Client: My target is a nucleotidyltransferase domain-containing protein from Eubacteriales, possibly just one domain of it: MHSNKLVGDGKLDPLLEELKNELQKVYGSHLRSIILFGSYARGDYDPESDIDIMVLVDLDDAGQRQFSNALVEKVADIFIKYGVLISVIDSNYKDFNSRASYVPFYKNVIREGVVVYAV

The starting binder is a nanobody: EVQLQASGGGFVQPGGSLRLSCAASGSISRIYVLGWFRQAPGKEREFVSAINLQSSSYSYYADSVKGRFTISRDNSKNTVYLQMNSLRAEDTATYYCAPAVTSPGGSRSDYWGQGTQVTVSS

Predicted complex (target, then binder):
Amino acid sequence: MHSNKLVGDGKLDPLLEELKNELQKVYGSHLRSIILFGSYARGDYDPESDIDIMVLVDLDDAGQRQFSNALVEKVADIFIKYGVLISVIDSNYKDFNSRASYVPFYKNVIREGVVVYAV
Amino acid sequence: EVQLQASGGGFVQPGGSLRLSCAASGSISRIYVLGWFRQAPGKEREFVSAINLQSSSYSYYADSVKGRFTISRDNSKNTVYLQMNSLRAEDTATYYCAPAVTSPGGSRSDYWGQGTQVTVSS
Repeated sequence: MHSNKLVGDGKLDPLLEELKNELQKVYGSHLRSIILFGSYARGDYDPESDIDIMVLVDLDDAGQRQFSNALVEKVADIFIKYGVLISVIDSNYKDFNSRASYVPFYKNVIREGVVVYAV
Repeated sequence: EVQLQASGGGFVQPGGSLRLSCAASGSISRIYVLGWFRQAPGKEREFVSAINLQSSSYSYYADSVKGRFTISRDNSKNTVYLQMNSLRAEDTATYYCAPAVTSPGGSRSDYWGQGTQVTVSS
């Protein structure tokens, strides 16, 4: 995984910084990382591409459901402000890391991902 | 893979009303927020309205349509509606529905399709 990589020639930096700040407010200490993946992370995006975001949290399935509406509301606010399509998924931090070596989707996120936030 | 079909456009006089429909073929479980957009000839596509499909009371409107347009959902039919009241000439455009916020996965097809034409004229 890469960190501090420029994305979209730096045009996404305000969006990603705001996303980081808003998700820290939503999750507090449960937030473990935010990873950008997909075409923006690879650099092969076009104007109709979505921004693909994985949110790793220190929460089980029930905890994730408890925060689901707040997550979607904050992501939607960012969509309204910046006018870009966003895909988002949250996952348990330990489950993600323990399965990354054999779940193809998680392997791809690890391989191509850009770390927006980590603790 | 889901496809979204916008329909319900037509010709209407200023002050009139139309209701647009966005029908999904397939599962919309990946779509968290569904949006309406419009594009007039020679102009850029602009946001009109959106609805959070996970919370029926959470909706968004562009300033230019607030108080005149209402977005809603028919949960049993995978259909989202845009009720357009007090229509004005500047609402003339092709209207499209497309995801605004989704879960990752699948192929992102061209959701913009052909859209549905709304023409507001005397």

How does it sit on the target?

Consultant: All structures and outcomes here are computed predictions, with nothing measured in the lab. Numbering runs sequentially along each chain, without an antibody scheme.

The binder's CDR3 loop lies along a target strand, where Ala100 and Thr102 form backbone hydrogen bonds with target Ile86, and Thr102 also with Val88. Binder Pro104 rests against target Phe37, Ser87, Val88 and Ile89. Binder Tyr32, Phe37, Phe47, Tyr58, Tyr60 and Val101 cover a target helix from Val72 to Ile80. Binder Arg45 and Arg108 form salt bridges with target loop residues Glu48 and Asp50, respectively.

Client: The first trial makes the binder substitutions Pro99Ile and Thr102Asp. Pro99 grazes target Leu85, and Thr102 pairs with the strand. What happens?

Consultant: The modelled interaction gets much weaker, and the binder has no reliable placement. Aspartate may be repelled by target Asp50, or losing proline may reshape the loop; the effects cannot be separated.

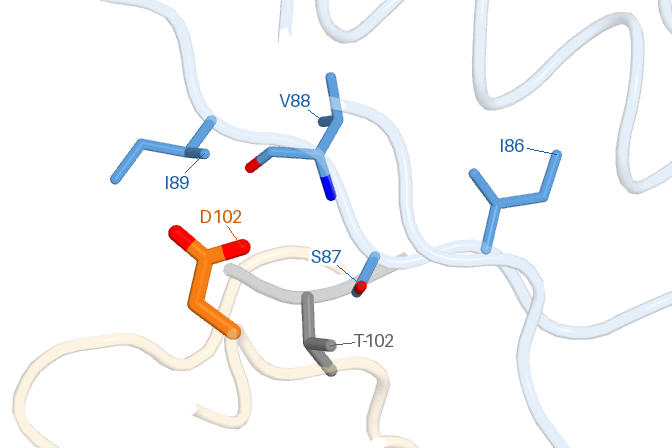
Thr102Asp laid onto the earlier pose, with the old side chain gray, the new one orange, and target Ile86, Ser87, Val88 and Ile89 blue. Only one of the repeated predictions is pictured each time, with dashes for its possible hydrogen bonds; the text counts only contacts that most of the models share.

Client: What about Ser103Ile? The serine lightly touches target Ser87 and Val88.

Consultant: This weakens the modelled interaction. Isoleucine makes the same marginal contacts, so they do not explain the loss.

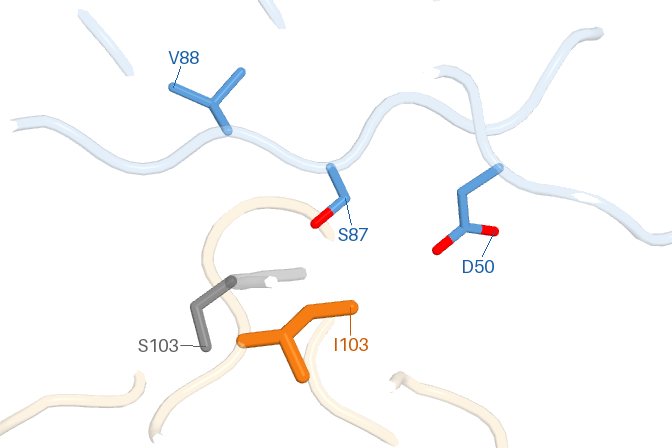
Ser103Ile beside target Asp50, Ser87 and Val88.

Client: Binder Tyr32 lies against target Val72 and Val88. How does Tyr32Val fare?

Consultant: The modelled interaction becomes far weaker, with no dependable pose. Valine is probably too short to span the target's helix and strand as the aromatic ring does.

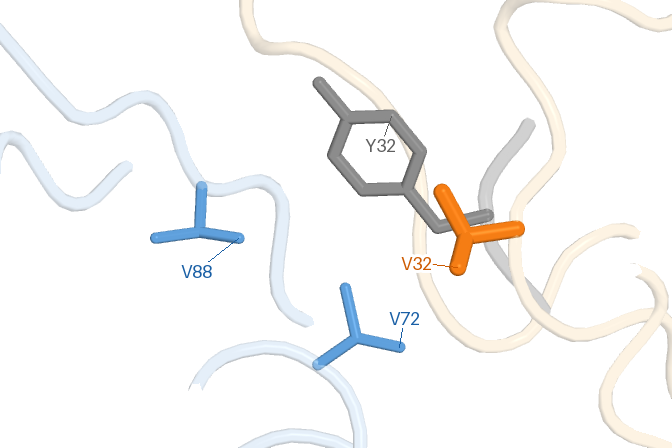
Tyr32Val with target Val72 and Val88.

Client: And Thr102Lys, where threonine bonds through its backbone to target Ile86 and Val88?

Consultant: The modelled interaction gets stronger, making this the best design so far. Lys102 keeps the backbone bond to target Val88 and adds a salt bridge to Asp50 and a hydrogen bond to Ser87. Binder Gln54 also gains a hydrogen bond to target Ser68. A long, positive side chain likely suits this spot because it reaches the acidic loop.

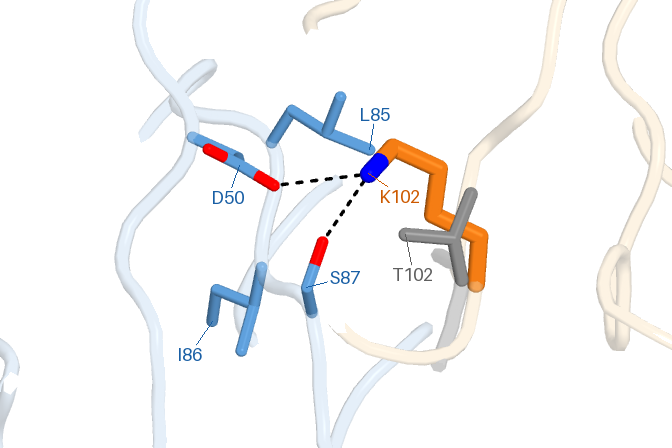
Thr102Lys among target Asp50, Leu85, Ile86 and Ser87.

Client: With Lys102 carried forward, binder Arg108 leans on target Leu85. What does Arg108His do?

Consultant: It leaves the modelled interaction about the same, so arginine stays. Histidine contacts target Leu85 and hydrogen-bonds to Asp50, while binder Val101 loses its packing against target Ala76. The gain and loss may cancel.

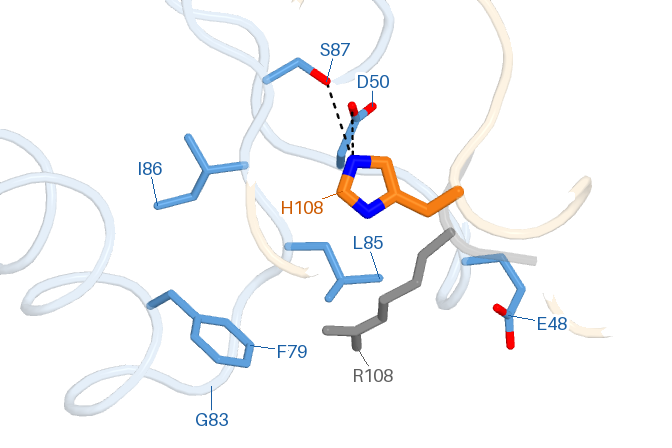
Arg108His near target Glu48, Asp50 and Leu85.

Client: Take Asn52Tyr with Gln54Val. Asn52 brushes target Asn69, Val72 and Glu73, and Gln54 has that bond to Ser68.

Consultant: Together they make the modelled interaction much weaker. The pose shifts, Tyr52 only skims target Glu73 and Ala76, and Val54 finds no stable partner. Binder Tyr58 and Pro104 lose their packing on target Glu73 and Val88, respectively. Perhaps the new pair cannot fit the helix without displacing the binder.

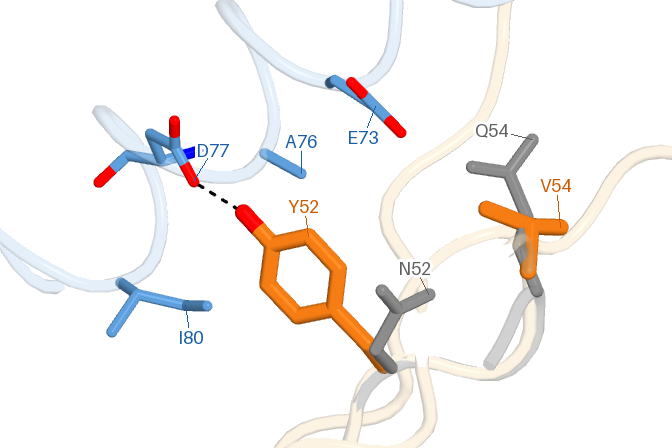
Asn52Tyr and Gln54Val, with the old binder laid onto the new pose, near target Glu73, Ala76, Asp77 and Ile80.

Client: What if Arg108Ala shortens the side chain resting on target Leu85?

Consultant: The modelled interaction is essentially unchanged, and the substitution is not kept. Ala108 hardly reaches target Glu48 and Leu85. Binder Lys102 gains packing against target Ser87, while binder Trp112 loses its hydrogen bond to target Glu48. The arginine seems dispensable here, possibly because Lys102 already engages the acidic loop.

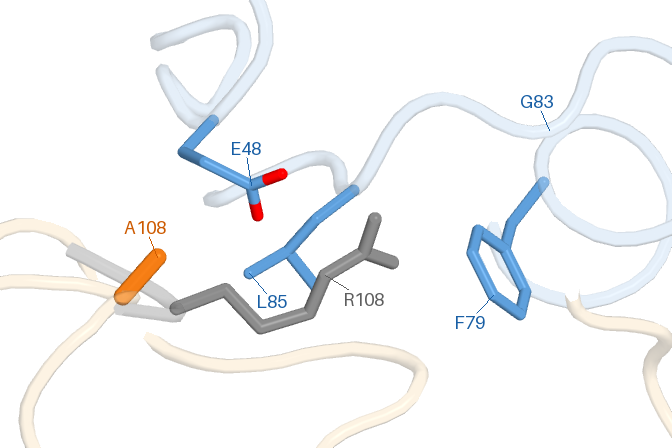
Arg108Ala with target Glu48, Phe79, Gly83 and Leu85.

Client: How about Asn52Phe with Gln54Leu? Again, asparagine skims the target helix and glutamine bonds to its Ser68.

Consultant: The modelled interaction holds about level, so neither is adopted. Both new side chains settle against target Asn69 and Val72, with Phe52 also meeting Glu73, and binder Ser55 gains a hydrogen bond to target Asn69. Hydrophobic residues can evidently fit here, though their packing may only repay the lost Ser68 bond.

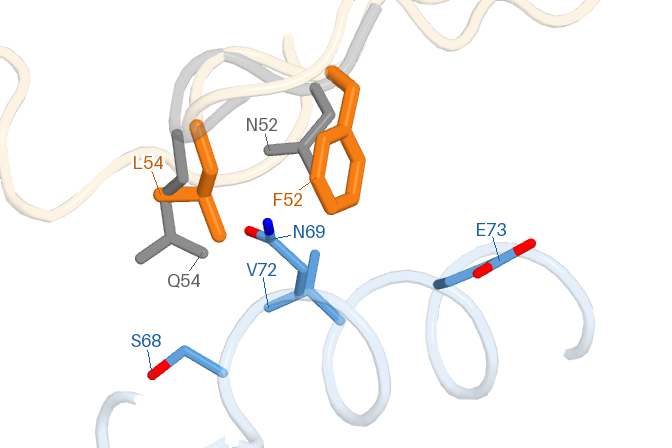
Asn52Phe and Gln54Leu beside target Ser68, Asn69, Val72 and Glu73.

Client: Next come Tyr32Leu and Val33Trp. Tyr32 spans target Val72 and Val88, while Val33 just reaches Val72 and Ala76.

Consultant: A far weaker modelled interaction results, and the binder cannot be placed with confidence. Tryptophan may crowd the helix, but replacing Tyr32 alone was already damaging, so losing the ring could be enough.

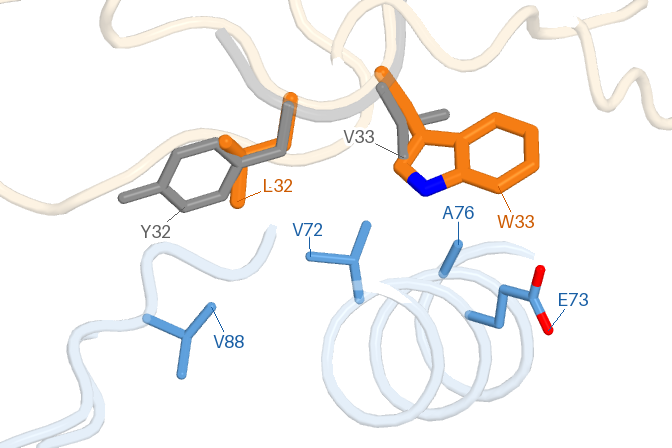
Tyr32Leu and Val33Trp near target Val72, Glu73, Ala76 and Val88.

Client: Binder Tyr58 sits against target Glu73 and hydrogen-bonds to Asp77. What follows from Tyr58Phe?

Consultant: Little changes in the strength of the modelled interaction, and it is not carried forward. The ring still meets target Glu73, but the Asp77 bond goes, as does binder Gln54's bond to target Ser68. Neither bond appears essential.

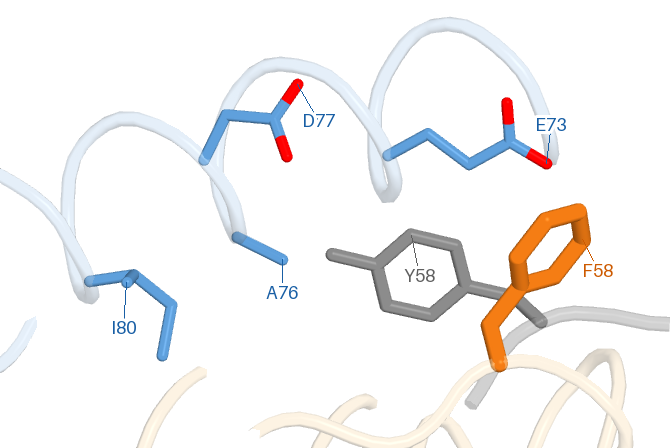
Tyr58Phe with target Glu73, Ala76, Asp77 and Ile80.

Client: And Tyr58Lys with Val101Ile? The tyrosine contacts target Glu73 and Asp77, and the valine meets Val75 and Ala76.

Consultant: This pair strengthens the modelled interaction and joins Lys102 in the best design so far. Ile101 keeps valine's contacts and extends to target Phe79, whereas Lys58 only brushes Glu73 and Asp77. Binder Arg108 gains a hydrogen bond to the target's Ile86 backbone, and Lys102 loses its bond to target Ser87. Fuller hydrophobic packing is a plausible cause, as is positive charge near the helix's acidic residues, but neither substitution is tested alone.

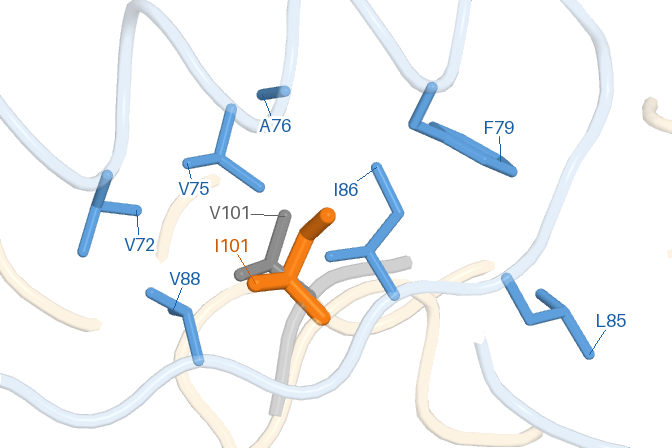
Val101Ile among target Val75, Ala76, Phe79 and Ile86.

Client: What of Leu53Trp with Ser55Gly? Leu53 has no lasting target contact, and Ser55 now hydrogen-bonds to target Asn69.

Consultant: The modelled interaction gets weaker. Trp53 finds no partner either, and Gly55 merely grazes Asn69. Binder Lys58 gains packing on target Glu73 and a salt bridge to Asp77, but Lys102 loses a backbone bond to target Ile86 that the best design so far has. Added bulk or flexibility in CDR2 may disturb how the binder sits.

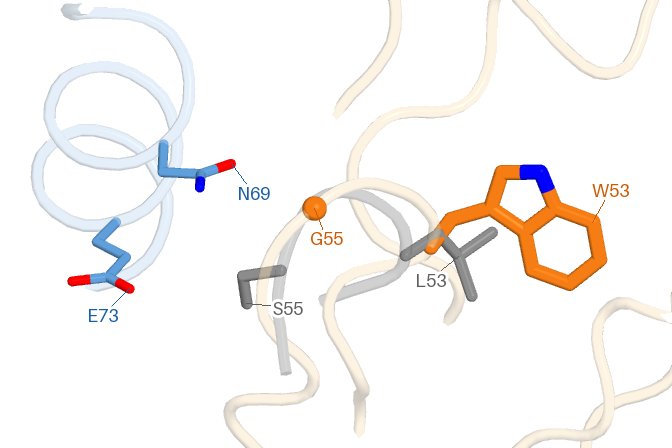
Leu53Trp and Ser55Gly near target Asn69 and Glu73.

Client: Suppose Ser55Gly comes with Asp110Ser. The serine bonds to target Asn69, while the aspartate makes no consistent target contact.

Consultant: Then the modelled interaction stays much as it is, and neither is kept. Gly55 again only grazes Asn69; binder Lys58 gains packing on target Glu73, and Arg108 loses its packing on target Asp50. This suggests the Asn69 bond matters little and tryptophan contributes to the previous loss, unless Asp110Ser compensates here.

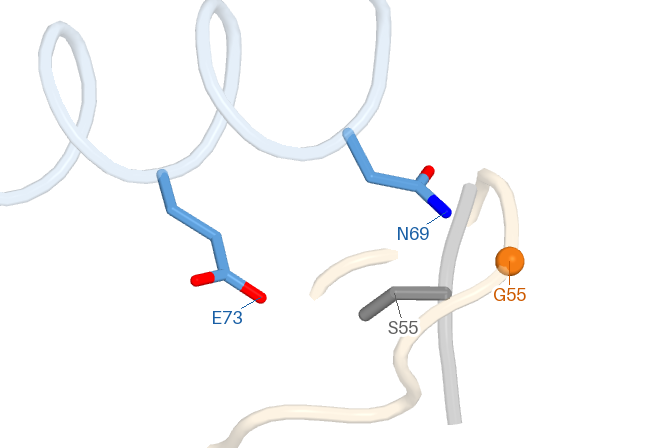
Ser55Gly beside target Asn69 and Glu73.

Client: Another trial combines Gln54Ser and Arg108Trp. Gln54 now skims target Ser68, Asn69 and Val72. Arg108 lies against target Asp50 and Leu85, with a salt bridge to Asp50 and a bond to Ile86's backbone.

Consultant: The modelled interaction is about as strong as before, so the best design so far stands. Ser54 brushes target Asn69, and Trp108 retains the packing without the polar bonds. Binder Pro104 gains contact with target Phe105, while Lys102's salt bridge and Trp112's bond to target Glu48 disappear. New packing may offset those losses.

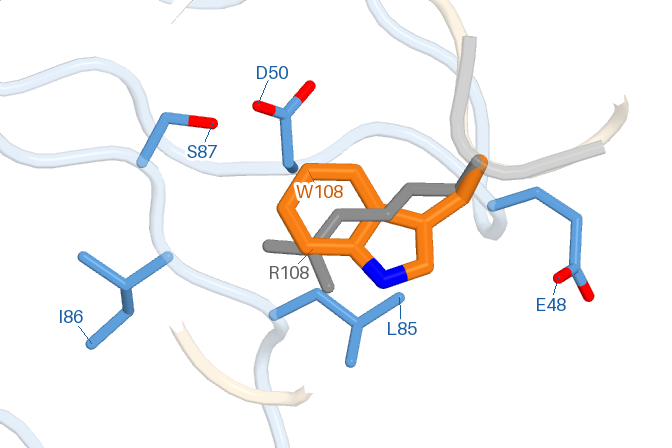
Arg108Trp with target Glu48, Asp50, Leu85 and Ile86.

Client: What about Ile101Leu with Pro104Leu? Ile101 contacts target Val75, Ala76 and Phe79, and Pro104 nestles against Phe37, Ser87, Val88 and Ile89.

Consultant: The modelled interaction weakens sharply. Leu101 meets target Val72, Val75, Ala76, Ile86 and Val88 but leaves Phe79. Leu104 has only faint contact with target Asp52 and the Ser87 to Ile89 stretch, and binder Arg108 loses packing on target Asp50. Losing proline's close fit is a likely contributor, though this trial cannot isolate it.

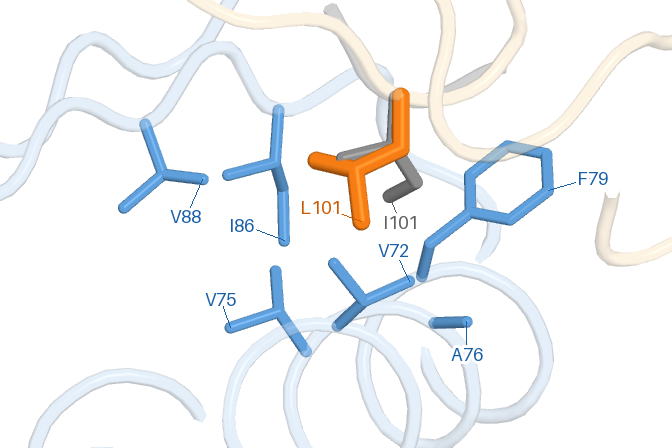
Ile101Leu among target Val72, Val75, Ala76, Phe79, Ile86 and Val88.

Client: And Pro104Arg alone, at that patch of target Phe37 and the strand?

Consultant: It gives a weaker modelled interaction. Arg104 makes a backbone hydrogen bond to target Ser87 and lies against Ile89 and Phe105, but gives up Phe37 and Val88. Binder Ile101 loses its packing on target Phe79, although Lys58 gains a salt bridge to target Asp77. The new contacts apparently cannot replace proline's compact fit.

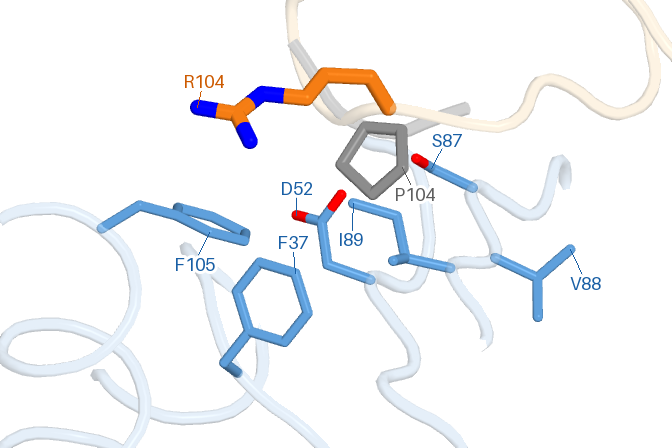
Pro104Arg with target Phe37, Ser87, Ile89 and Phe105.

Client: How does Pro104Ile do against the same target patch?

Consultant: The modelled interaction gets much weaker. Ile104 scarcely reaches target Ser87 and Ile89. Binder Lys102 regains its bond to target Ser87, and Arg108 loses packing on target Asp50. Hydrophobicity alone seems insufficient; proline's ring probably holds the loop in a shape that matches this surface.

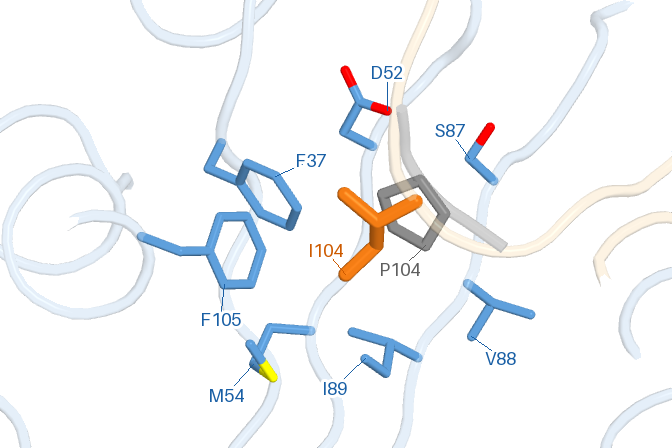
Pro104Ile near target Phe37, Ser87, Val88 and Ile89.

Client: Consider Ala100Val with Ile101Phe. Ala100 touches target Phe79 and pairs with Ile86's backbone, while Ile101 covers Val75, Ala76 and Phe79.

Consultant: Here the modelled interaction is far weaker. Val100 keeps target Phe79 but loses the backbone bond, and Phe101 rests on target Val72 and Val75. Binder Lys102 also loses its backbone bond to target Ile86, and Tyr32 its packing on target Val88. The combined bulk probably pries CDR3 away from the strand.

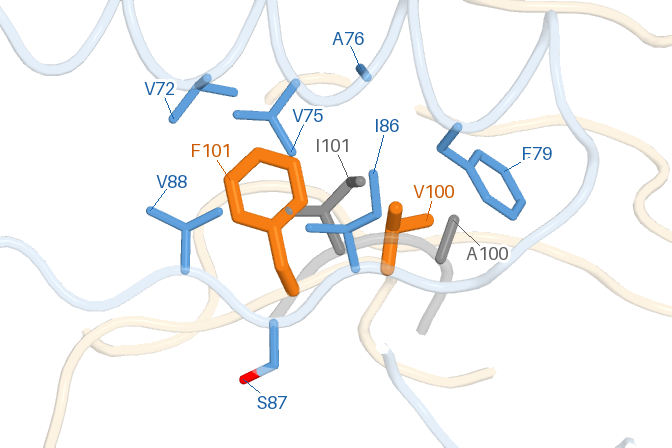
Ala100Val and Ile101Phe among target Val72, Val75, Phe79, Ile86 and Val88.

Client: Which design comes out best overall?

Consultant: The one carrying Tyr58Lys, Val101Ile and Thr102Lys. Its modelled interaction is much stronger than the starting design's, and its interface is confidently predicted.

Its sequence is: EVQLQASGGGFVQPGGSLRLSCAASGSISRIYVLGWFRQAPGKEREFVSAINLQSSSKSYYADSVKGRFTISRDNSKNTVYLQMNSLRAEDTATYYCAPAIKSPGGSRSDYWGQGTQVTVSS

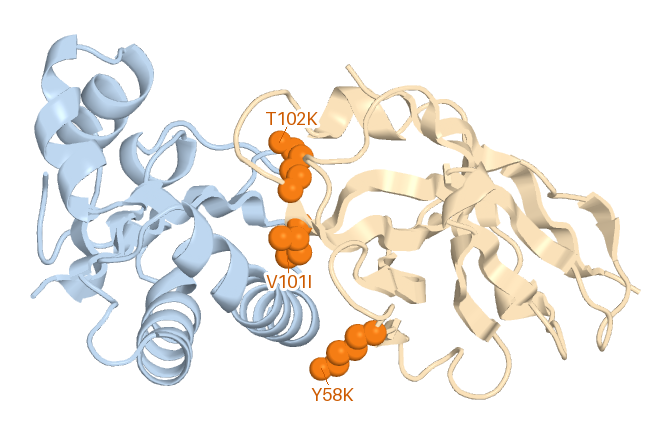
The whole final complex, with the target pale blue, the binder pale orange, and side chains that differ from the start as orange spheres.

Client: So what does this target want from a binder?

Consultant: The predictions favor a CDR3 whose backbone pairs with target Ile86 and Val88. They favor small alanine at binder position 100, isoleucine at 101 against the hydrophobic helix face, lysine at 102 reaching target Asp50, and proline at 104 against target Phe37 and the strand.

Around that core, the favored design keeps aromatic Tyr32 across target Val72 and Val88, and framework Phe37, Phe47 and Tyr60 over the helix around target Phe79 and Ile80. Binder Arg45 and Trp112 engage target Glu48. Binder positions 58 and 108 tolerate several side chains, while 52 and 54 accept phenylalanine with leucine, but not tyrosine with valine.

The predictions argue against replacing binder Tyr32 or Pro104, putting isoleucine at 103, or enlarging 100 and 101 together. Aspartate at 102 and tryptophan at 33 or 53 are also suspect, though each appears only alongside another substitution.